Biochemist: Which surface of the target does this antibody Fv cover?

Structural biologist: A patch of strands and loops, rich in charged residues, on a CcdB family protein from Paracoccus. All structures and outcomes here are predictions, with no measurements behind them.

Biochemist: The target sequence is: MAQFDVYRLPDGRHLVDLQTDLVTVEASRITAPMVRPTSPLALTRLTPPVRLNDQDWVVIVPQLAAIPARNLRQRVGSLSDHADEIFRAIDILTHGF

The starting heavy (HC) and light (LC) chains, each numbered sequentially, are: VH: EVQLQQSGPVLVKPGASVKISCKASGYKYANLNMHWVRQSNGKSLEWIGRIYLKDDSTSYKHNFKDKASLTVDKSSSTAYMELHSLTSEDSAVYYCARGLGKYWGQGTTLTVSS VL: QAVVTQESALTTSPGETVTLTCRSSTGAITAENSVNWVQEKPDHLFTGLIAGTYDRLPGVPARFSGSLIGDKAALTITGAQTEDEAIYFCALYHEDLHVFGGGTKLTVL

Structure prediction before any mutation:
Amino acid sequence: MAQFDVYRLPDGRHLVDLQTDLVTVEASRITAPMVRPTSPLALTRLTPPVRLNDQDWVVIVPQLAAIPARNLRQRVGSLSDHADEIFRAIDILTHGF
Amino acid sequence: EVQLQQSGPVLVKPGASVKISCKASGYKYANLNMHWVRQSNGKSLEWIGRIYLKDDSTSYKHNFKDKASLTVDKSSSTAYMELHSLTSEDSAVYYCARGLGKYWGQGTTLTVSS
Amino acid sequence: QAVVTQESALTTSPGETVTLTCRSSTGAITAENSVNWVQEKPDHLFTGLIAGTYDRLPGVPARFSGSLIGDKAALTITGAQTEDEAIYFCALYHEDLHVFGGGTKLTVL
Repeated sequence: MAQFDVYRLPDGRHLVDLQTDLVTVEASRITAPMVRPTSPLALTRLTPPVRLNDQDWVVIVPQLAAIPARNLRQRVGSLSDHADEIFRAIDILTHGF
Repeated sequence: EVQLQQSGPVLVKPGASVKISCKASGYKYANLNMHWVRQSNGKSLEWIGRIYLKDDSTSYKHNFKDKASLTVDKSSSTAYMELHSLTSEDSAVYYCARGLGKYWGQGTTLTVSS
Repeated sequence: QAVVTQESALTTSPGETVTLTCRSSTGAITAENSVNWVQEKPDHLFTGLIAGTYDRLPGVPARFSGSLIGDKAALTITGAQTEDEAIYFCALYHEDLHVFGGGTKLTVL
């Protein structure tokens, strides 16, 4: 379980793990959901477009949520090659710039 | 509402190059993958390659690396595939597709005949 | 170089459950891979059904599902319809490349 790992939930939702590997928080990970680019949620600088397994997605950074680590079971890939865009969106959300 | 419109059929001689276009309309989001696929004689599909419209990065199947060149014009939402050094074995129907997903172009028939 | 193998043809009846498979010559298809399923209807009408091995694309009927079964990727149609008569291709994504299978002709009688 590493930062930027992507998990598929049993209901088909996708979550990206955004918690740094430098910090141990027992039993939870901070995550953001992902949606297809055709979603009306996919329209802001807080929603960076990403590529997962050569498919187009958008990360909904404003919807950060802590998820029990035991619920993150099916790893389907990683967004580590999009780290800079995702970090920029988090910085905007938390610091305004 | 989303449509991929490809350029019309092409008849050329061996050794020529051609450029096939794929214009996207009805999309509100520009940073998407465009894939190119061919089908020979109504048989199996061959994946040629993909271009990511955001940064123009490309990936090609090995046997198409020197055959195909993928580009994009973001201002017109048009992807292009240039095919080089054509032989009769390149005769096929060529398709563009968004992410091998729901939306595919209508196909462009390429005939290479001496 | 991977060769992707599919059943050449399958026959089913309306209301039946049918499973199409997709196998790689280089080994088991796993979570390290991603498989797309594409439908070809008459007159070269192509559309994607499944991406990321499991994920039904928007607008695709719920009767279509993707999975891994043993060493293979699978497309299952639960309650086949006559309009599901088509050719079904899988495309295996691995190491930034896609490889298509030969396609399965599904007949619904």

What about HC Arg50 to Val with LC Asp55 to His?

Structural biologist: HC Arg50 forms a salt bridge with target Asp54; LC Asp55 pairs with target Arg8 and hydrogen-bonds to His14. The predicted loss is large. No reliable pose emerges, perhaps because both charge pairs disappear.

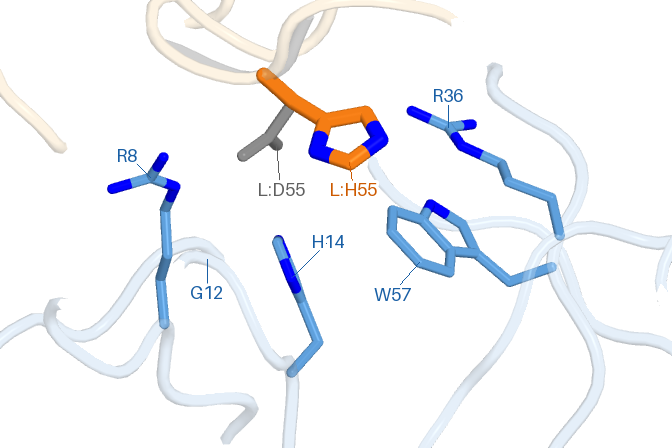
LC Asp55 to His, overlaid on the earlier pose near target Arg8, His14 and Arg36, with the old side chain gray, the new orange and target residues blue. These views use one predicted model apiece and draw its polar contacts as dashes; the description keeps to bonds found in a majority of the models.

Biochemist: And LC Ser34 to Asn?

Structural biologist: The serine rests against target Asn53. Predicted stability is essentially unchanged. Asparagine keeps that contact, and the starting design remains the current lead.

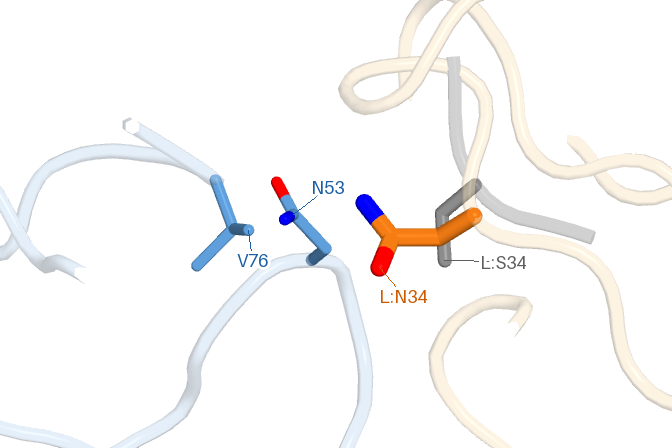
LC Ser34 to Asn, with target Asn53 and Val76.

Biochemist: What if LC Ser34 goes to Gly?

Structural biologist: Removing the side chain beside target Asn53 is predicted to destabilize the complex greatly. The pose becomes uncertain; glycine may loosen the loop as well as losing the contact.

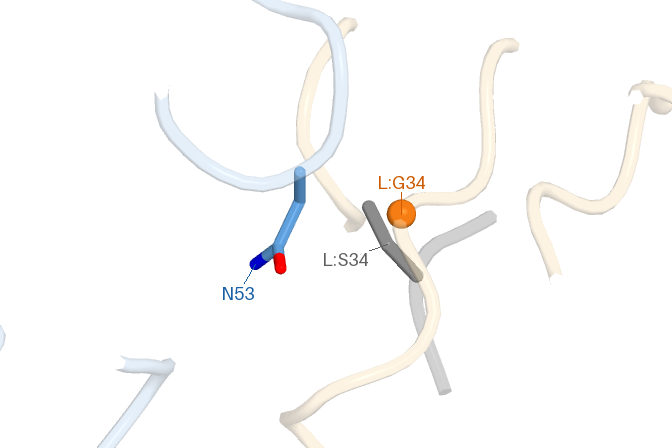
LC Ser34 to Gly, with target Asn53.

Biochemist: How about HC Asn33 to Ser?

Structural biologist: The asparagine hydrogen-bonds to target Asp54, and its backbone to target Asp56. The variant outperforms in silico and becomes the current lead. Serine keeps the backbone bond and adds its own to Asp56, suggesting that a short polar group fits better.

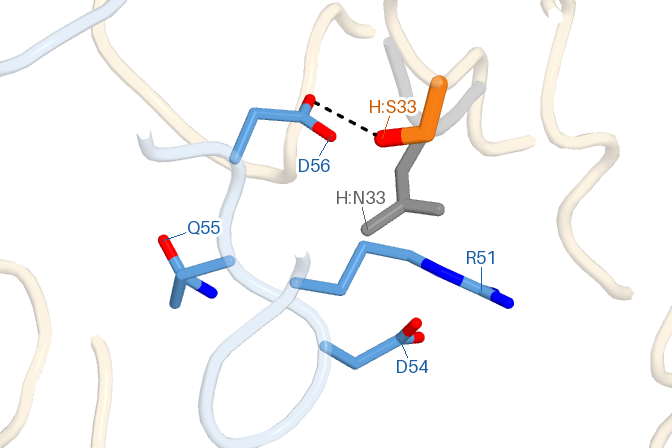
HC Asn33 to Ser, with target Asp54 and Asp56.

Biochemist: HC Tyr27 to Ile with HC Ser33 to Ala?

Structural biologist: The tyrosine has no steady target contact, while the serine bonds to target Asp56. This is a predicted loss. Isoleucine makes no contact and alanine only grazes Asp56, so the missing serine hydroxyl is a plausible cause.

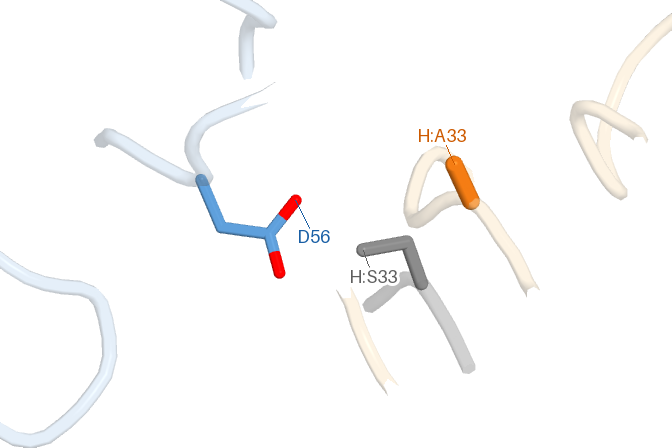
HC Ser33 to Ala, with target Asp56.

Biochemist: What does HC Arg50 to Trp do?

Structural biologist: The arginine pairs with target Asp54, though it lies near the like-charged target Arg51. The variant underperforms badly in silico, with no dependable pose. The salt bridge probably outweighs any repulsion, and tryptophan cannot supply it.

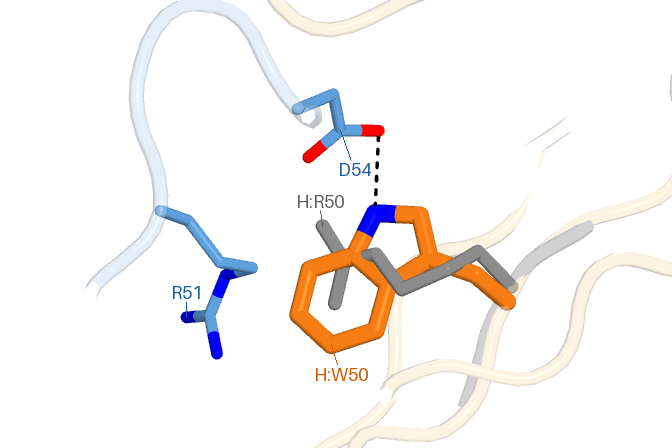
HC Arg50 to Trp, with target Arg51 and Asp54.

Biochemist: And LC Asp55 to Gln?

Structural biologist: In the current lead, this aspartate bridges target Arg8 and Arg36. A large predicted loss follows. No clear pose forms, suggesting that these arginines need a negative partner rather than a merely polar one.

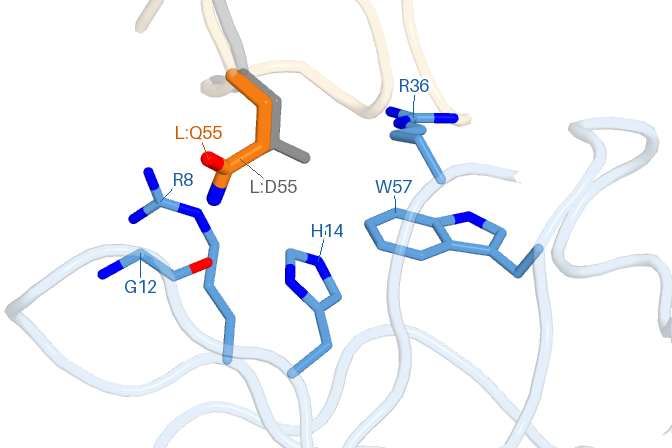
LC Asp55 to Gln, overlaid on the earlier pose near target Arg8 and Arg36.

Biochemist: HC Ser33 to Arg with HC Tyr52 to Met?

Structural biologist: The serine bonds to target Asp56, and the tyrosine lies against target Arg51. The pair is predicted to destabilize the complex severely, leaving its pose unresolved. Arginine may crowd serine's site, though either mutation could be responsible.

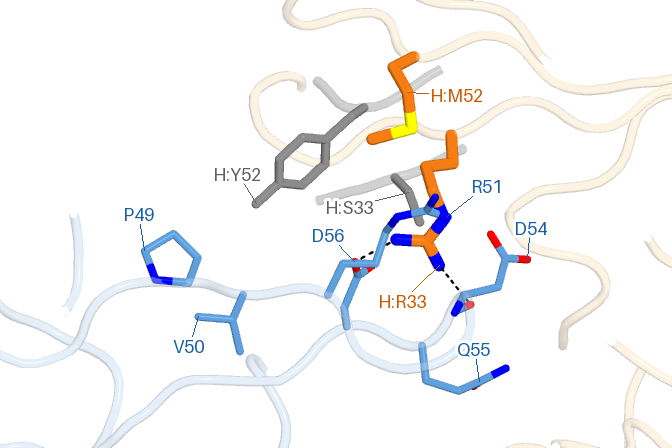
HC Ser33 to Arg and HC Tyr52 to Met, with target Arg51, Asp54 and Asp56.

Biochemist: What about HC Tyr52 to Phe with LC His98 to Tyr?

Structural biologist: The tyrosine contacts target Arg51; the histidine hydrogen-bonds to target Asp54. The predicted loss is large, with no trustworthy pose. A bigger ring may disrupt the bond to Asp54, but the lost HC hydroxyl could also matter.

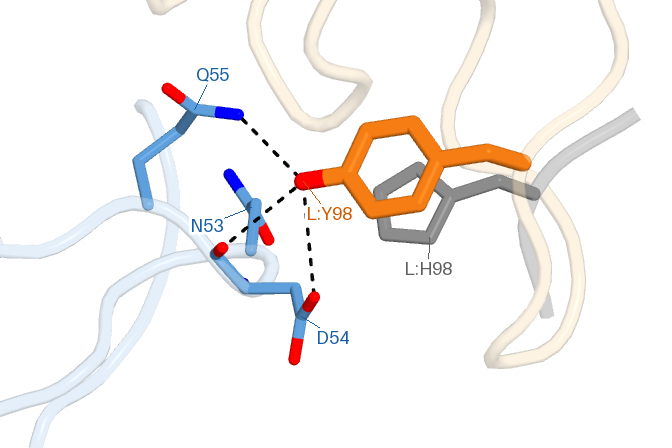
LC His98 to Tyr, with target Asn53, Asp54 and Gln55.

Biochemist: HC Gly99 to Asp with LC Tyr54 to Phe?

Structural biologist: The glycine skims target Gln55 and Asp56; the tyrosine lies against target Arg8 and Gln74, hydrogen-bonding to the latter. A large predicted gain makes this the current lead. Phenylalanine keeps the packing, while aspartate fits against Gln55 and Asp56 and bonds to the Asp56 backbone. That closer fit may outweigh the neighboring negative charges, although neither mutation is tested alone.

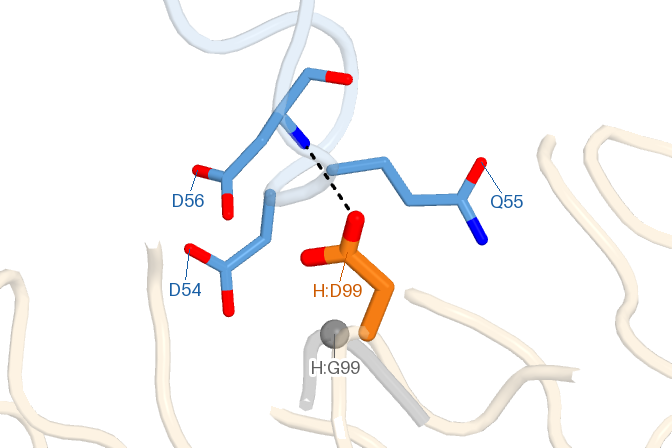
HC Gly99 to Asp, with target Gln55 and Asp56.

Biochemist: And HC Lys102 to Asp with LC His94 to Tyr?

Structural biologist: Neither original residue steadily touches the target. The variant ties in silico. The replacements make no lasting contact either, and are not kept.

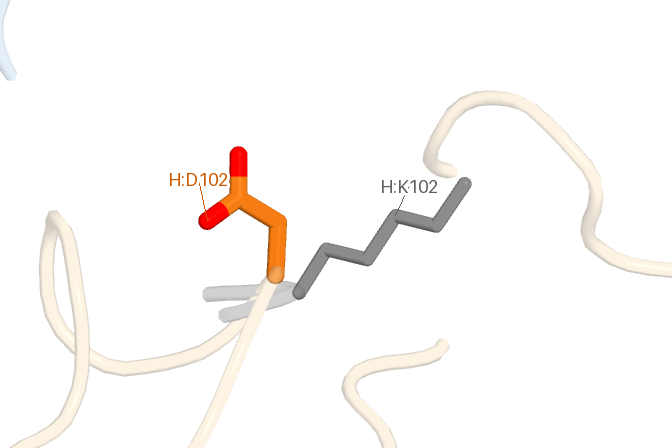
HC Lys102 to Asp, with no target residue close enough to draw.

Biochemist: How about HC Ser57 to Glu with LC Phe54 to Ser?

Structural biologist: The serine brushes target Arg51, and the phenylalanine lies against target Arg8 and Gln74. The variant underperforms by a wide margin in silico. Glutamate gains a salt bridge to Arg51 and the new serine bonds to Arg8, but these apparently cannot replace the ring's packing.

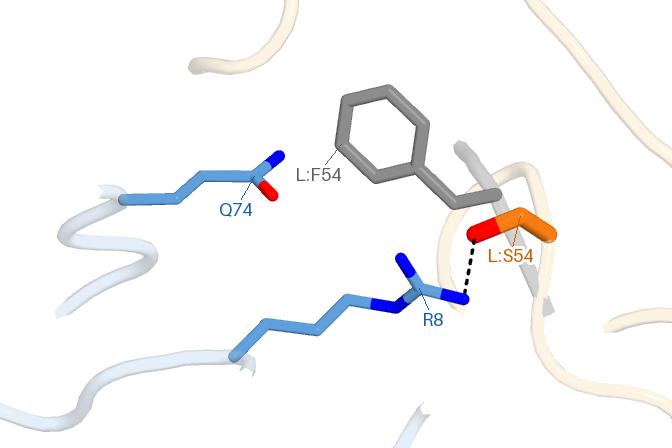
LC Phe54 to Ser, with target Arg8 and Gln74.

Biochemist: HC Ser33 to Pro with LC Phe54 to Tyr?

Structural biologist: The serine holds target Asp56 through backbone and side chain; the ring contacts target Arg8 and Gln74. The predicted loss is large and the pose uncertain. Tyrosine is tolerated in earlier designs, so suspicion falls on proline, which lacks both the hydroxyl and a backbone NH.

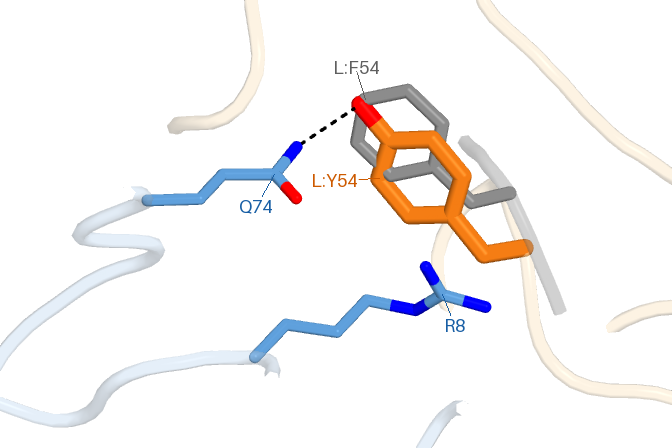
LC Phe54 to Tyr, with target Arg8 and Gln74.

Biochemist: What of HC Asp99 to Ser with LC Tyr93 to Ile?

Structural biologist: The aspartate meets target Gln55 and Asp56, and the tyrosine covers target Asn53 and Asp54. These mutations are predicted to destabilize the complex strongly. Serine bonds to Asp56 and isoleucine contacts Gln55 instead, so reduced packing along this stretch is a likely cause.

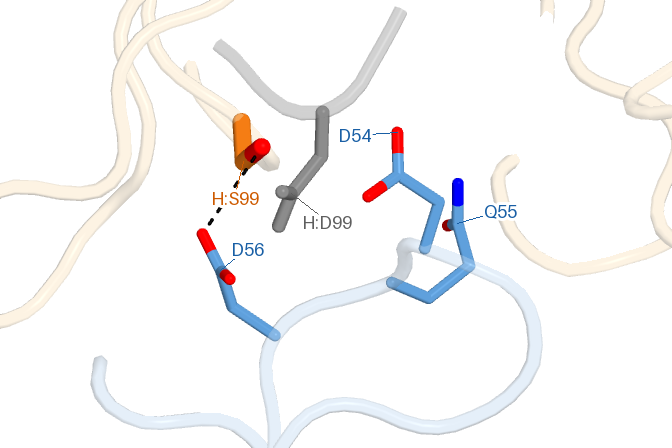
HC Asp99 to Ser, with target Gln55 and Asp56.

Biochemist: And the binder's own HC Asp56 to Gly?

Structural biologist: That aspartate has no persistent target contact. The mutation is about neutral in silico, presumably because glycine has none either. The current lead stays.

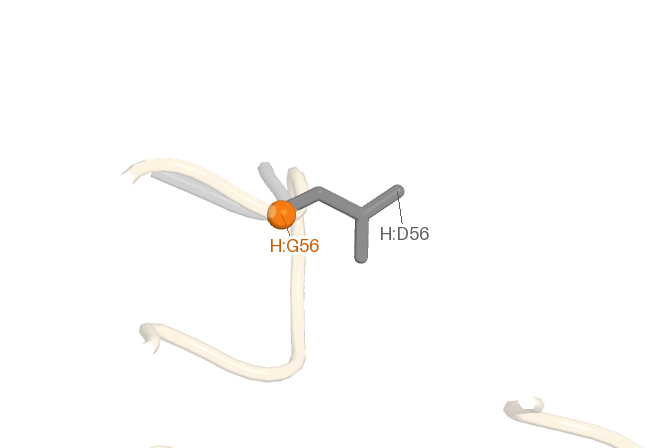
HC Asp56 to Gly, with no target residue close enough to draw.

Biochemist: HC Ser33 to Lys with LC Phe54 to Trp?

Structural biologist: The serine bonds to target Asp56; the phenylalanine touches target Arg8 and Gln74. The result is a large predicted loss. Lysine reaches target Asp54 and pairs with Asp56, and tryptophan adds target Val76. However, the pose shifts, costing HC Arg50 its salt bridge and HC Leu32 its packing. The extra bulk probably displaces the binder.

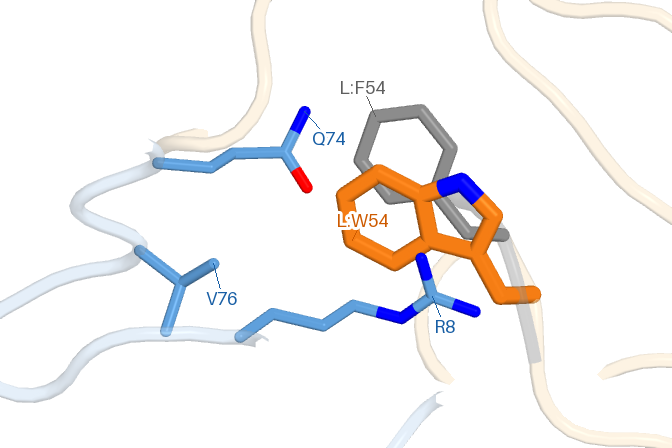
LC Phe54 to Trp, with target Arg8, Gln74 and Val76.

Biochemist: What about HC Asp99 to Ser with LC Asn36 to Gln?

Structural biologist: The aspartate sits against target Gln55 and Asp56, and the asparagine hydrogen-bonds to Gln55. The variant underperforms in silico. Glutamine keeps its bond, and serine bonds to both target residues without aspartate's packing. Both variants with this serine lose ground, which hints that the packing matters, though neither isolates it.

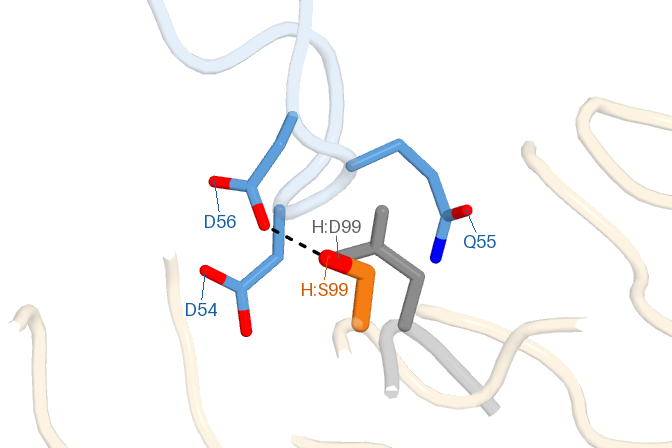
HC Asp99 to Ser, with target Asp54, Gln55 and Asp56.

Biochemist: HC Lys28 to Thr with HC Asn31 to Phe?

Structural biologist: The lysine has no steady contact, and the asparagine touches target Pro49. The pair is predicted to stabilize the complex and is carried forward. Neither new residue consistently touches the target, so the contacts do not explain the gain.

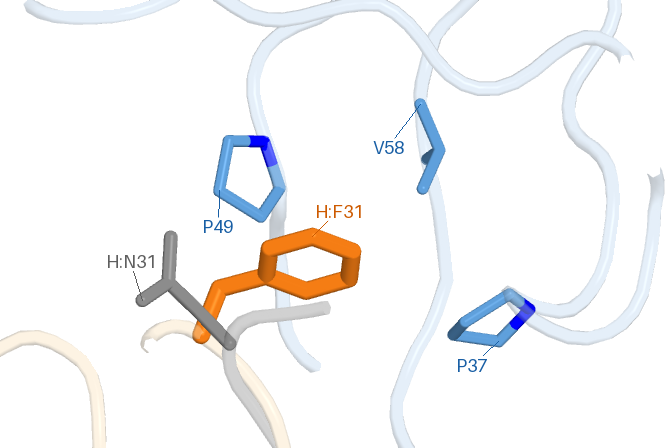
HC Asn31 to Phe, with target Pro37, Pro49 and Val58.

Biochemist: Which design is best overall?

Structural biologist: That one, which far outperforms the start in silico. It carries HC Lys28 to Thr, HC Asn31 to Phe, HC Asn33 to Ser, HC Gly99 to Asp and LC Tyr54 to Phe: VH: EVQLQQSGPVLVKPGASVKISCKASGYTYAFLSMHWVRQSNGKSLEWIGRIYLKDDSTSYKHNFKDKASLTVDKSSSTAYMELHSLTSEDSAVYYCARDLGKYWGQGTTLTVSS VL: QAVVTQESALTTSPGETVTLTCRSSTGAITAENSVNWVQEKPDHLFTGLIAGTFDRLPGVPARFSGSLIGDKAALTITGAQTEDEAIYFCALYHEDLHVFGGGTKLTVL

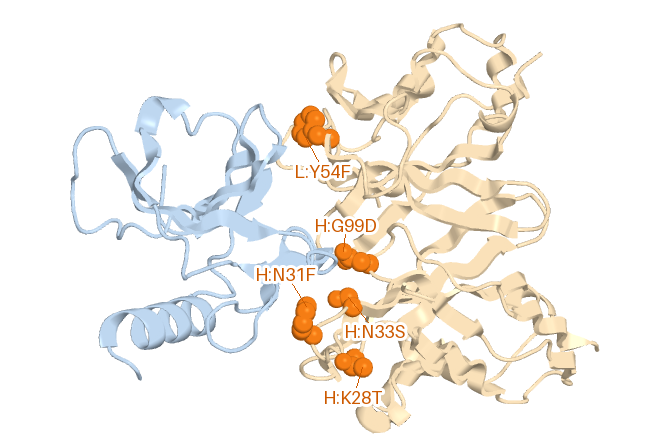
The final complex, with the target pale blue, the binder pale orange and side chains that differ from the start as orange spheres.

Biochemist: So what does this target want from a binder?

Structural biologist: The predictions favor a close fit around target Asn53 through Asp56. Target Asp54 takes a positive charge from HC Arg50, a hydrogen bond from LC His98 and a ring from LC Tyr93. Target Asp56 suits the small hydroxyl side chain of HC Ser33, with HC Asp99 packed alongside. Target Asn53 accepts serine or asparagine at LC position 34.

Around that center, they favor a negative charge at LC position 55 for target Arg8 and Arg36, and the best design keeps aromatic rings at LC position 54 and HC position 52 against target arginines. They argue against removing the salt bridges of HC Arg50 or LC Asp55, glycine at LC position 34, and proline or long side chains at HC position 33. New polar contacts do not appear to pay when existing packing is sacrificed.